The chemical problem at this site was how to cover a water-repelling stretch of β-sheet while also satisfying the acidic side chains around it. The target was a VCBS repeat-containing protein from an Acidobacteriota bacterium, and the binder was a 94-residue helical minibinder.

Target sequence: MSNDVTRILRKHFREKFPTVSNCTNPDENVAKPWPYLDEDIKIVKAYSSKTAWSVARVQLEEYRCDGPSDDAFVDQWFVSSPRLEVTFLDAGMWLVDAGDYDNDGRSELVFSIDRYNRGGYELFYGDFEKRVTFVFHYH

Starting binder: DEEFLRKLFEKLFELGEESGLPDVFLLIAIRFFAMITLAEEKGKSAEEKIQEVLEELAKVIKEAKERGEDLKEVAKEFWKKEFGEPLKTLAERQ

Backbone model:
Amino acid sequence: MSNDVTRILRKHFREKFPTVSNCTNPDENVAKPWPYLDEDIKIVKAYSSKTAWSVARVQLEEYRCDGPSDDAFVDQWFVSSPRLEVTFLDAGMWLVDAGDYDNDGRSELVFSIDRYNRGGYELFYGDFEKRVTFVFHYH
Amino acid sequence: DEEFLRKLFEKLFELGEESGLPDVFLLIAIRFFAMITLAEEKGKSAEEKIQEVLEELAKVIKEAKERGEDLKEVAKEFWKKEFGEPLKTLAERQ
């Protein structure tokens, strides 16, 4: 992934999470404001189409408190265009499939989501500006 | 429309169990739902095309099973023909 894409993703991440709490003292389990650095923002997974788009899983790591983390420590998915336009998609999901499902030259992304009704999915379309959620009751 | 989806998914689940490939058929179901959604956005119907693909898939799996062919490879080639390269052919960057 290029340095320009990484920088832009981190910029958008900071805009979404301007303040984050963590535990800096292992003897205290009390979350306090934590001034994270750019290198603390990890790009855990990234995928690129052959033609245009990058999609990336971005998050902080090393939440040190007991209990549920700040949302910044959960996978945050962003898509970037070739012109470095970045869109936040959603969090807490897995990339399942990608392609041009209706052969219109625009790509779509499908994620599995662990929220709501368990086994849910989200389809991102219309240059990733539109979404629909759906659930299969397979079991 | 909702009846079509119900019957479609029931048939796909049945094929997945019969073939021993439930995960592959779940991916196919997800792809079909996306196709229906995108077609409806454009004021079109994908139901006829999906039914044709489903019927061909069922025939291909049945014939492959009768010939003792590798059902996973047959399903993989069918997917490639109908939907193009699988997800893992996207360039991963780590």
């Amino acid at each position: 992934m290029s340095n320009d894409v990484t920088r832009i993703l981190r910029k958008h991440f900071r805009e979404k999470f301007p303040t984050v709490s963590n535990c800096t003292n292992p003897d205290e389990n009390v979350a306090k404001p934590w001034p994270y650095l750019d290198e603390d923002i990890k790009i855990v997974k990234a995928y690129s189409s052959k033609t245009a788009w990058s999609v990336a899983r971005v998050q902080l790591e090393e939440y040190r408190c007991d209990g549920p983390s700040d949302d910044a420590f959960v996978d945050q998915w962003f898509v970037s265009s070739p012109r470095l336009e970045v869109t936040f998609l959603d969090a807490g999901m897995w990339l399942v499939d990608a392609g041009d499902y209706d052969n219109d030259g625009r790509s779509e992304l499908v994620f599995s989501i662990d929220r709501y009704n368990r086994g849910g999915y989200e389809l991102f379309y219309g240059d990733f500006e539109k979404r629909v959620t759906f659930v299969f009751h397979y079991h | 429309d909702e009846e079509f989806l119900r019957k479609l998914f029931e048939k796909l689940f049945e094929l997945g169990e019969e073939s021993g490939l439930p995960d592959v058929f779940l991916l196919i179901a997800i792809r079909f739902f996306a196709m229906i959604t995108l077609a409806e956005e454009k004021g079109k119907s994908a139901e006829e095309k999906i039914q044709e693909v489903l019927e061909e898939l069922a025939k291909v799996i049945k014939e492959a099973k009768e010939r003792g062919e590798d059902l996973k490879e047959v399903a993989k080639e069918f997917w490639k023909k109908e939907f193009g390269e699988p997800l893992k052919t996207l360039a991963e960057r780590q």

All structures and outcomes here were computed, and none was confirmed by experiment.

At the start, binder helix 2 laid I30, F33, A34 and T37 across a patch that included target V110, Y121, L123 and F134. Binder R31 formed a salt bridge with target D97, and binder K42 did so with target D102 and D104. From helix 1, binder F9 and F13 reached target F136 and Y138.

The first candidate was F13I, and its binding was predicted to be comparable to the start. Binder F13 had rested against target Y138, whereas the shorter isoleucine found no lasting partner. A new contact between binder L27 and target D97 may have offset the loss. The starting design remained the running best.

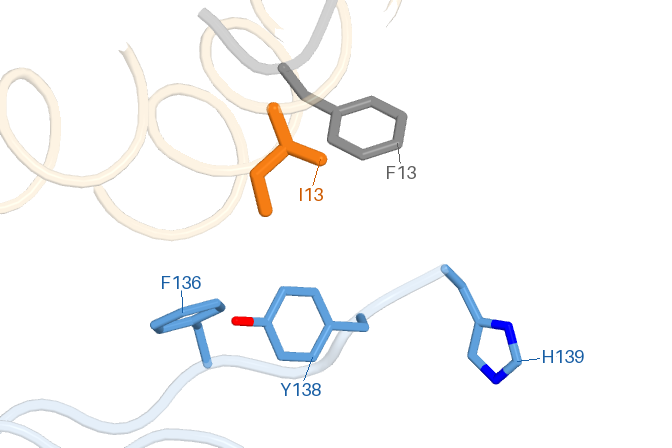
Binder F13I near target F136, Y138 and H139, with the old side chain gray, the new one orange and target residues blue. Throughout, dashed lines are the polar contacts of just the one model drawn; a bond that most other predictions lack is treated as absent in the text.

What L12Y+F13V+F25M+L87K produced was far weaker predicted binding, with no reliable placement on the target. Binder L12 and F25 had been outside the interface, but F13 had met target Y138 and L87 had covered target L95, V96 and D97. Putting a charge on that partly greasy strand was a plausible cause, though the mutations could not be separated. None was kept.

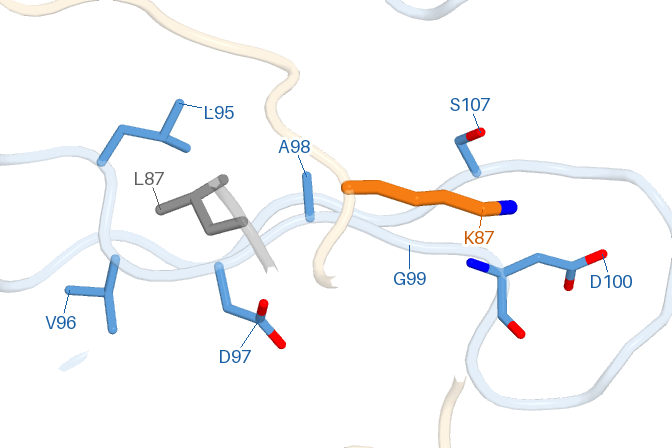
Binder L87K, laid onto the earlier pose, beside target L95, V96 and D97.

In this binder, K42R+L90E+R93I+Q94W did not appreciably alter modeled binding. Binder R42 preserved the salt bridges to target D102 and D104, as another cation might. In the tail, E90 lost a faint contact, I93 only grazed the target, and W94 settled against target Y47, L95 and A98. The pose moved, the extra packing brought no net gain, and the running best stood.

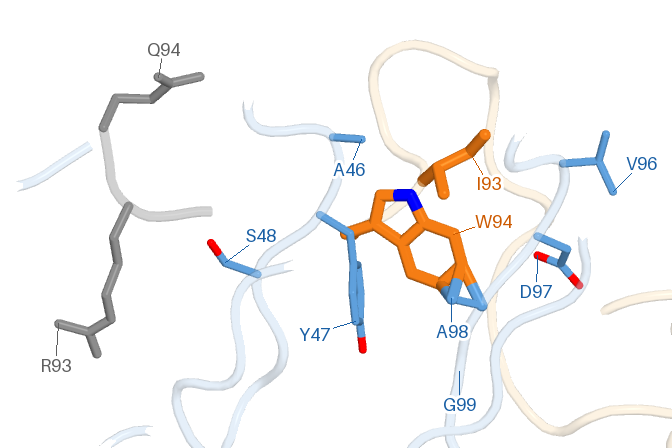
Binder Q94W and R93I near target Y47, V96 and A98, with the old binder laid onto the new pose.

The modeled complex suggested that E10N, versus the running best, tightened binding. Binder E10 had lacked a consistent partner, while asparagine lay against target Y138 and hydrogen-bonded to the backbone of target H139. A neutral amide may have suited the end of the target chain in this particular pose. E10N was carried forward.

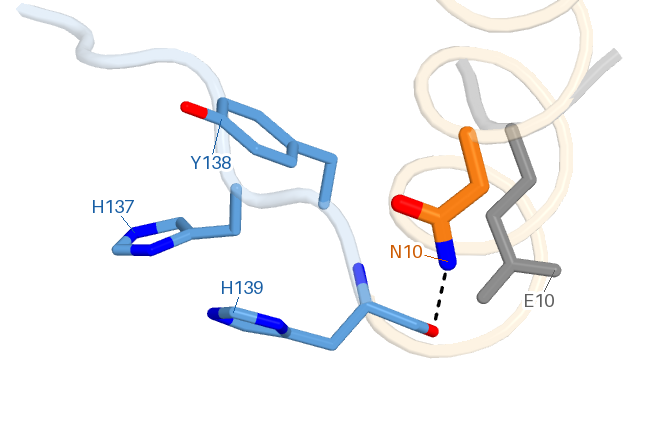
Binder E10N beside target H137, Y138 and H139.

F33W amounted to a predicted downgrade to binding and was dropped. Binder F33 had contacted target V132 and F134, and tryptophan spread further to Y121, E122 and L123. However, the binder shifted, pulling its N10 off target Y138 and its F13 and I30 off target F136. The larger ring seemed to gain local contact at the expense of the fit elsewhere.

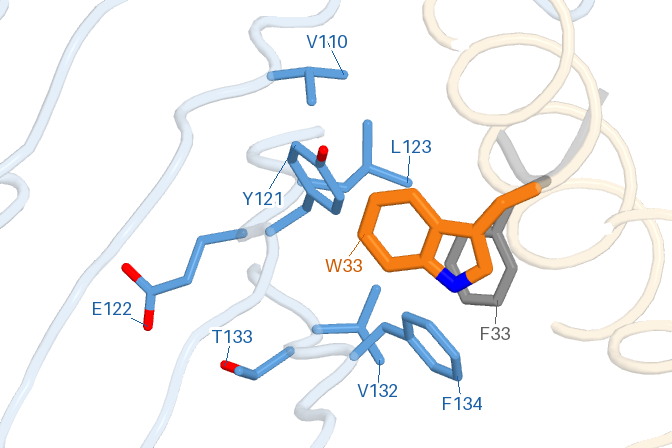
Binder F33W among target Y121, E122, L123, V132 and F134.

Computed binding after I30V was weaker, so isoleucine stayed. Valine still reached target V110 and Y121 but exchanged F136 for V96. As the pose adjusted, binder F9 and L26 also left target F136, and binder N10 left target Y138. Although helix 1 found new contacts, one missing methylene was apparently enough to seat this design less well.

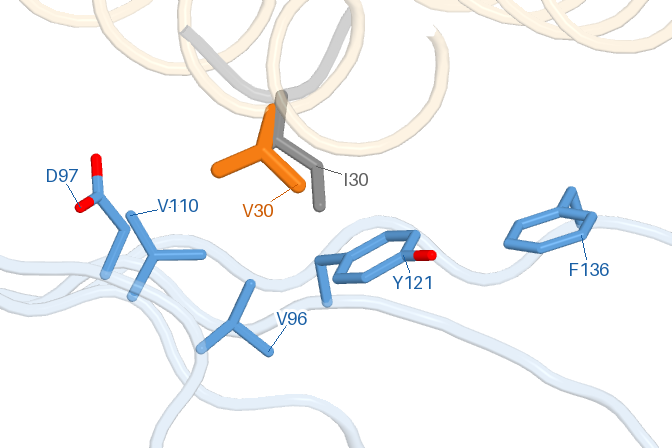
Binder I30V near target V96, V110, Y121 and F136.

With V24A+F33W, binding was expected to be poorer, and the pair was set aside. Binder position 24 stayed clear of the target with either side chain. W33 made the same broadened contacts as before, while binder N10 lost target Y138 and binder F13 and A29 lost target F136. Since F33W had done harm alone, it was the likelier cause.

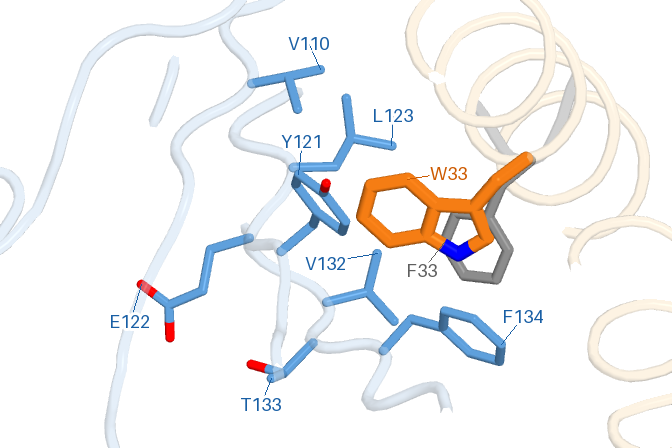
Binder F33W, in the V24A+F33W candidate, against target Y121, L123, V132 and F134.

What D1S+E2Q+A34G+L90A produced was tighter predicted binding, and all four entered the running best. Binder positions 1 and 2 had no stable contacts before or after, and A90 gave up a light touch on target V96. Binder A34 had pressed on target Y101 and L123, which glycine only skimmed.

Removing that methyl may have let helix 2 settle differently, despite glycine's usual cost to a helix, but no mutation was isolated. In the new pose, binder M35 met target Y101 and binder E41 met target V132, while binder N10 left target Y138 and binder F13 and L26 left target F136.

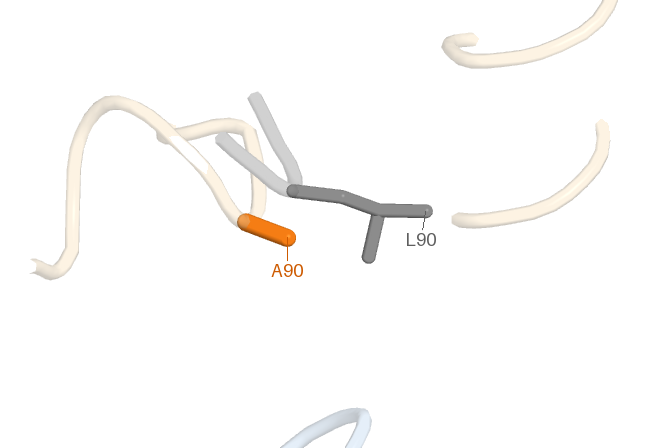
Binder L90A, with the old binder laid onto the new pose and no target residue near enough to draw.

In this binder, R6Q+L21A+G34A+L87K greatly reduced modeled binding and was discarded. Binder Q6 gained target F134 and F136, A21 remained uninvolved, and K87 brushed target D100, where leucine in this background had held no contact. A34 again pressed on target Y101 and L123. The pose moved, undoing the recent M35 and E41 gains and breaking the bridge from binder K42 to target D104. That fitted a preference for glycine at 34 without proving it.

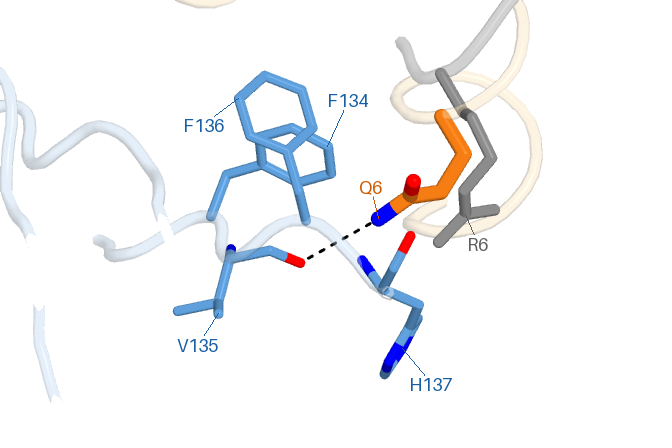
Binder R6Q beside target F134, V135, F136 and H137.

The modeling suggested that T37G+L38W loosened binding drastically, leaving no trustworthy pose, and neither mutation was retained. Binder T37 had sat on target L123, and binder L38 had fitted against target D102, E108 and Y125. A second glycine nearby could have weakened helix 2, or tryptophan could have overfilled the leucine's space.

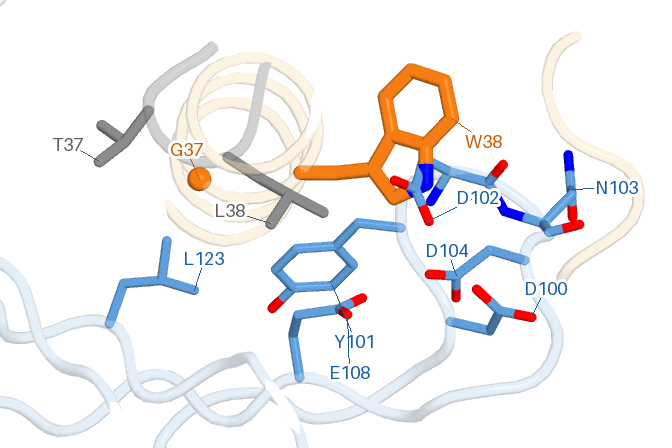
Binder L38W and T37G, laid onto the earlier pose, near target D102, E108 and L123.

L5M+I30V+F33L+E41S came out as a neutral change for predicted binding, leaving the running best in place. Binder M5 lost a marginal contact, V30 kept the isoleucine's partners, and L33 held target F134 while trading Y121 for F136. Binder S41 still touched target Y125 but lost the hydrogen bond to it and the contact with V132. I30V had hurt on its own earlier, so its cost apparently depended on the surrounding sequence.

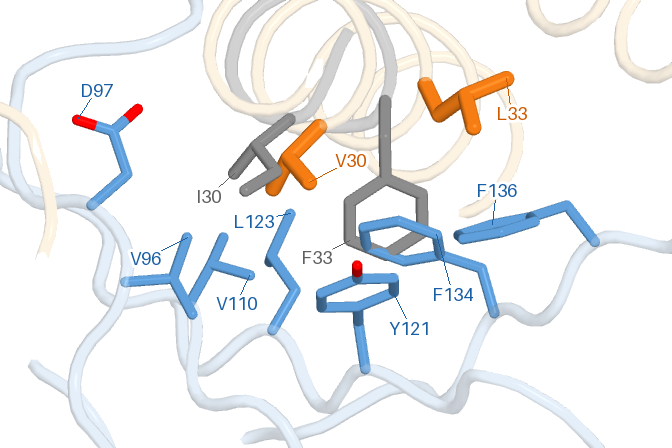
Binder I30V and F33L near target V96, V110, Y121, F134 and F136.

Predicted binding after Q2V+K42S was far weaker, with no dependable docking, and the pair was rejected. Binder Q2 had been away from the interface, whereas K42 had bridged target D102 and D104, despite the like charge of target R106 nearby. Losing those bridges was the likeliest explanation, consistent with the earlier tolerance of arginine there.

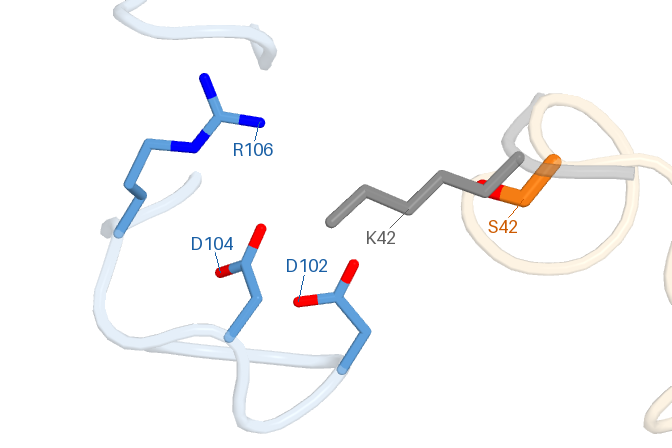
Binder K42S beside target D102, D104 and R106.

With Q2E+N10E, binding was predicted to be better, and this became the running best. Both mutations restored starting residues, and neither position held a stable target contact before or after. The pose nevertheless shifted: binder L12 came against target Y138, and both L12 and F13 gained backbone hydrogen bonds with it. Binder N10 had already lost its contacts, which may explain why it was now dispensable, but local contacts did not explain the shift.

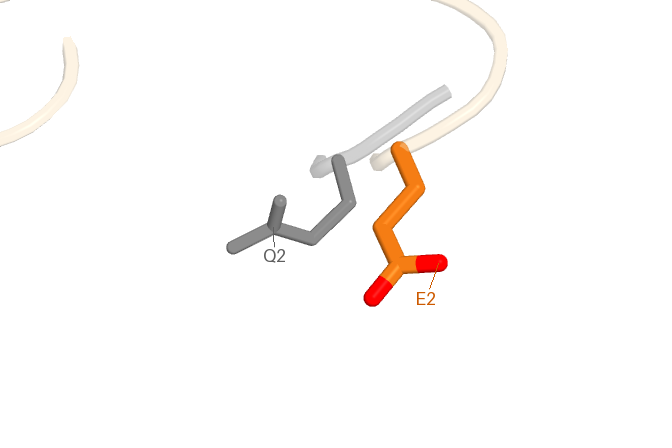
Binder Q2E, with the old binder laid onto the new pose and no target residue within drawing range.

What T37F produced was weaker computed binding, so threonine was retained. Binder T37 had nestled among target L123, V132 and F134, and phenylalanine exchanged F134 for Y125. The binder moved, gaining a salt bridge from its R93 to target D97 but losing the hold of L12 and F13 on target Y138. As with F33W, added bulk on helix 2 appeared to disturb helix 1.

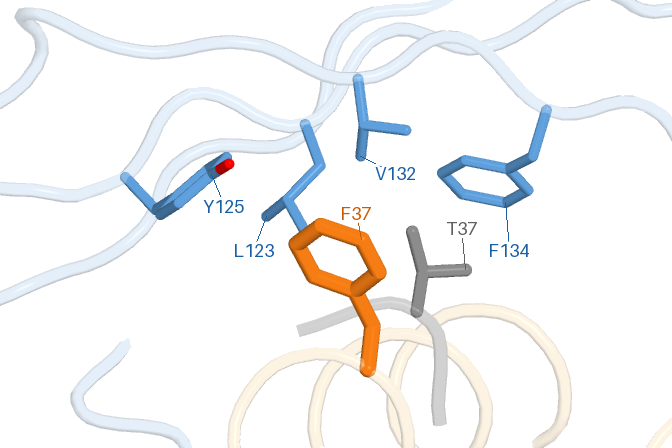
Binder T37F among target L123, Y125, V132 and F134.

In this binder, F9V+L27N+R31I+G34F sharply reduced predicted binding and was not adopted. Binder V9 lost target F136, while N27 leaned on target V96. Binder I31 remained beside target D97 and Y101 but could not reproduce arginine's salt bridge to D97 or its hydrogen bond to the A98 backbone. Binder F34 reached across target V110, Y121, E122, L123 and V132, and the altered pose lost the backbone hydrogen bonds with target Y138. Lost polar pairing and excess bulk could both have contributed.

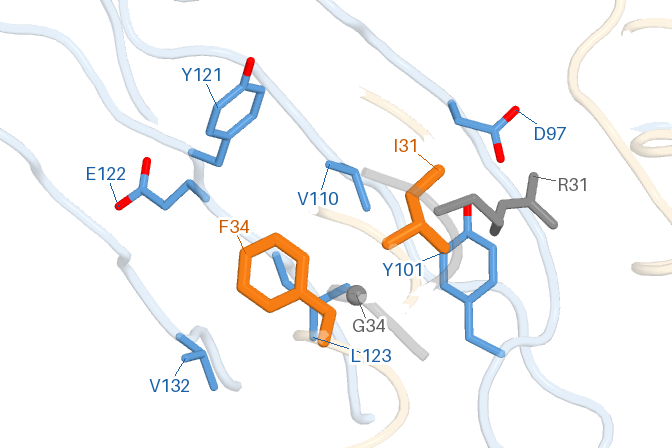
Binder G34F and R31I near target D97, Y101, V110, Y121 and L123.

The modeling suggested that L26A+L38Y+W79R+A90S, versus the running best, loosened binding severely, and no credible complex emerged. Binder L26 had contacted target Y138, binder W79 had lain against target D97, and A90 had been free. Binder L38 had occupied the space by target D102, E108, L123 and Y125. An aromatic at 38 again accompanied a collapse, although again with other mutations present. The set was dropped.

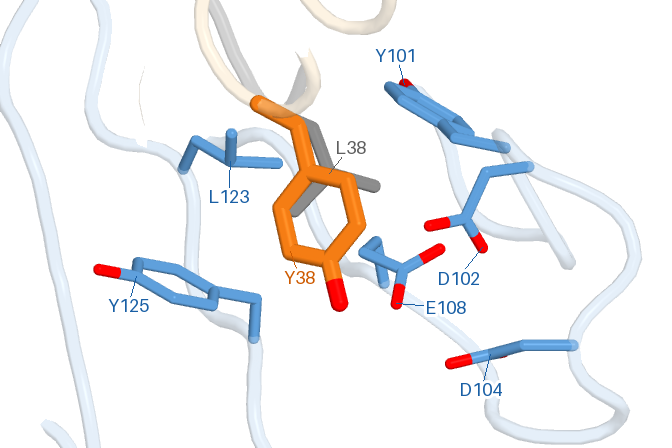
Binder L38Y, laid onto the earlier pose, near target D102, E108, L123 and Y125.

The best design overall was the one reached with Q2E+N10E. It was predicted to bind far better than the start, with a confidently modeled interface, yet its net change was only D1S+A34G+L90A.

Final binder: SEEFLRKLFEKLFELGEESGLPDVFLLIAIRFFGMITLAEEKGKSAEEKIQEVLEELAKVIKEAKERGEDLKEVAKEFWKKEFGEPLKTAAERQ

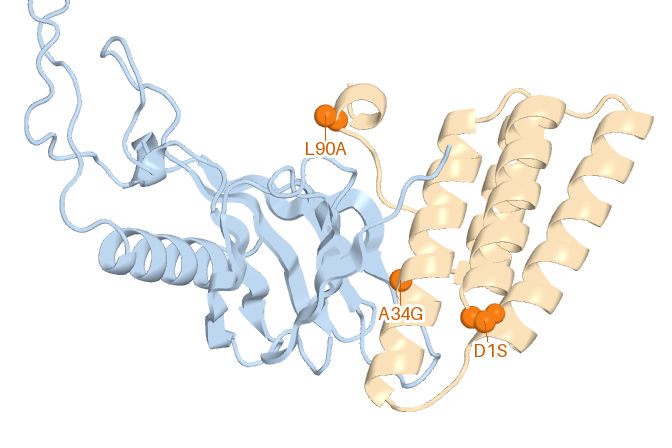
The whole final complex, with the target pale blue, the binder pale orange and side chains that differ from the start as orange spheres.

The predictions favored a helix lying across the target's sheet with side chains of modest size. Binder I30 and F33 covered target Y121, F134 and F136, with smaller hydrophobes tolerated in one combination. Compact T37 and aliphatic L38 sat around target L123, and glycine was the apparent preference at 34. Binder F9, L12, F13, L26 and A29 gathered around target F136 and Y138, while binder L87 covered the strand around target V96.

At the acidic rim, the predictions favored cations: binder R31 facing target D97, and lysine or arginine at 42 facing target D102 and D104. The hydrogen bond from binder E41 to target Y125 looked more negotiable. The clearest things to avoid were tryptophan at binder position 33 and phenylalanine at 37. Combined mutations also argued against aromatics at 34 or 38, lysine at 87, and removing the charge at 31 or 42. Extra contact at one position often cost contact elsewhere, so the predictions favored side chains that let both helices stay seated together.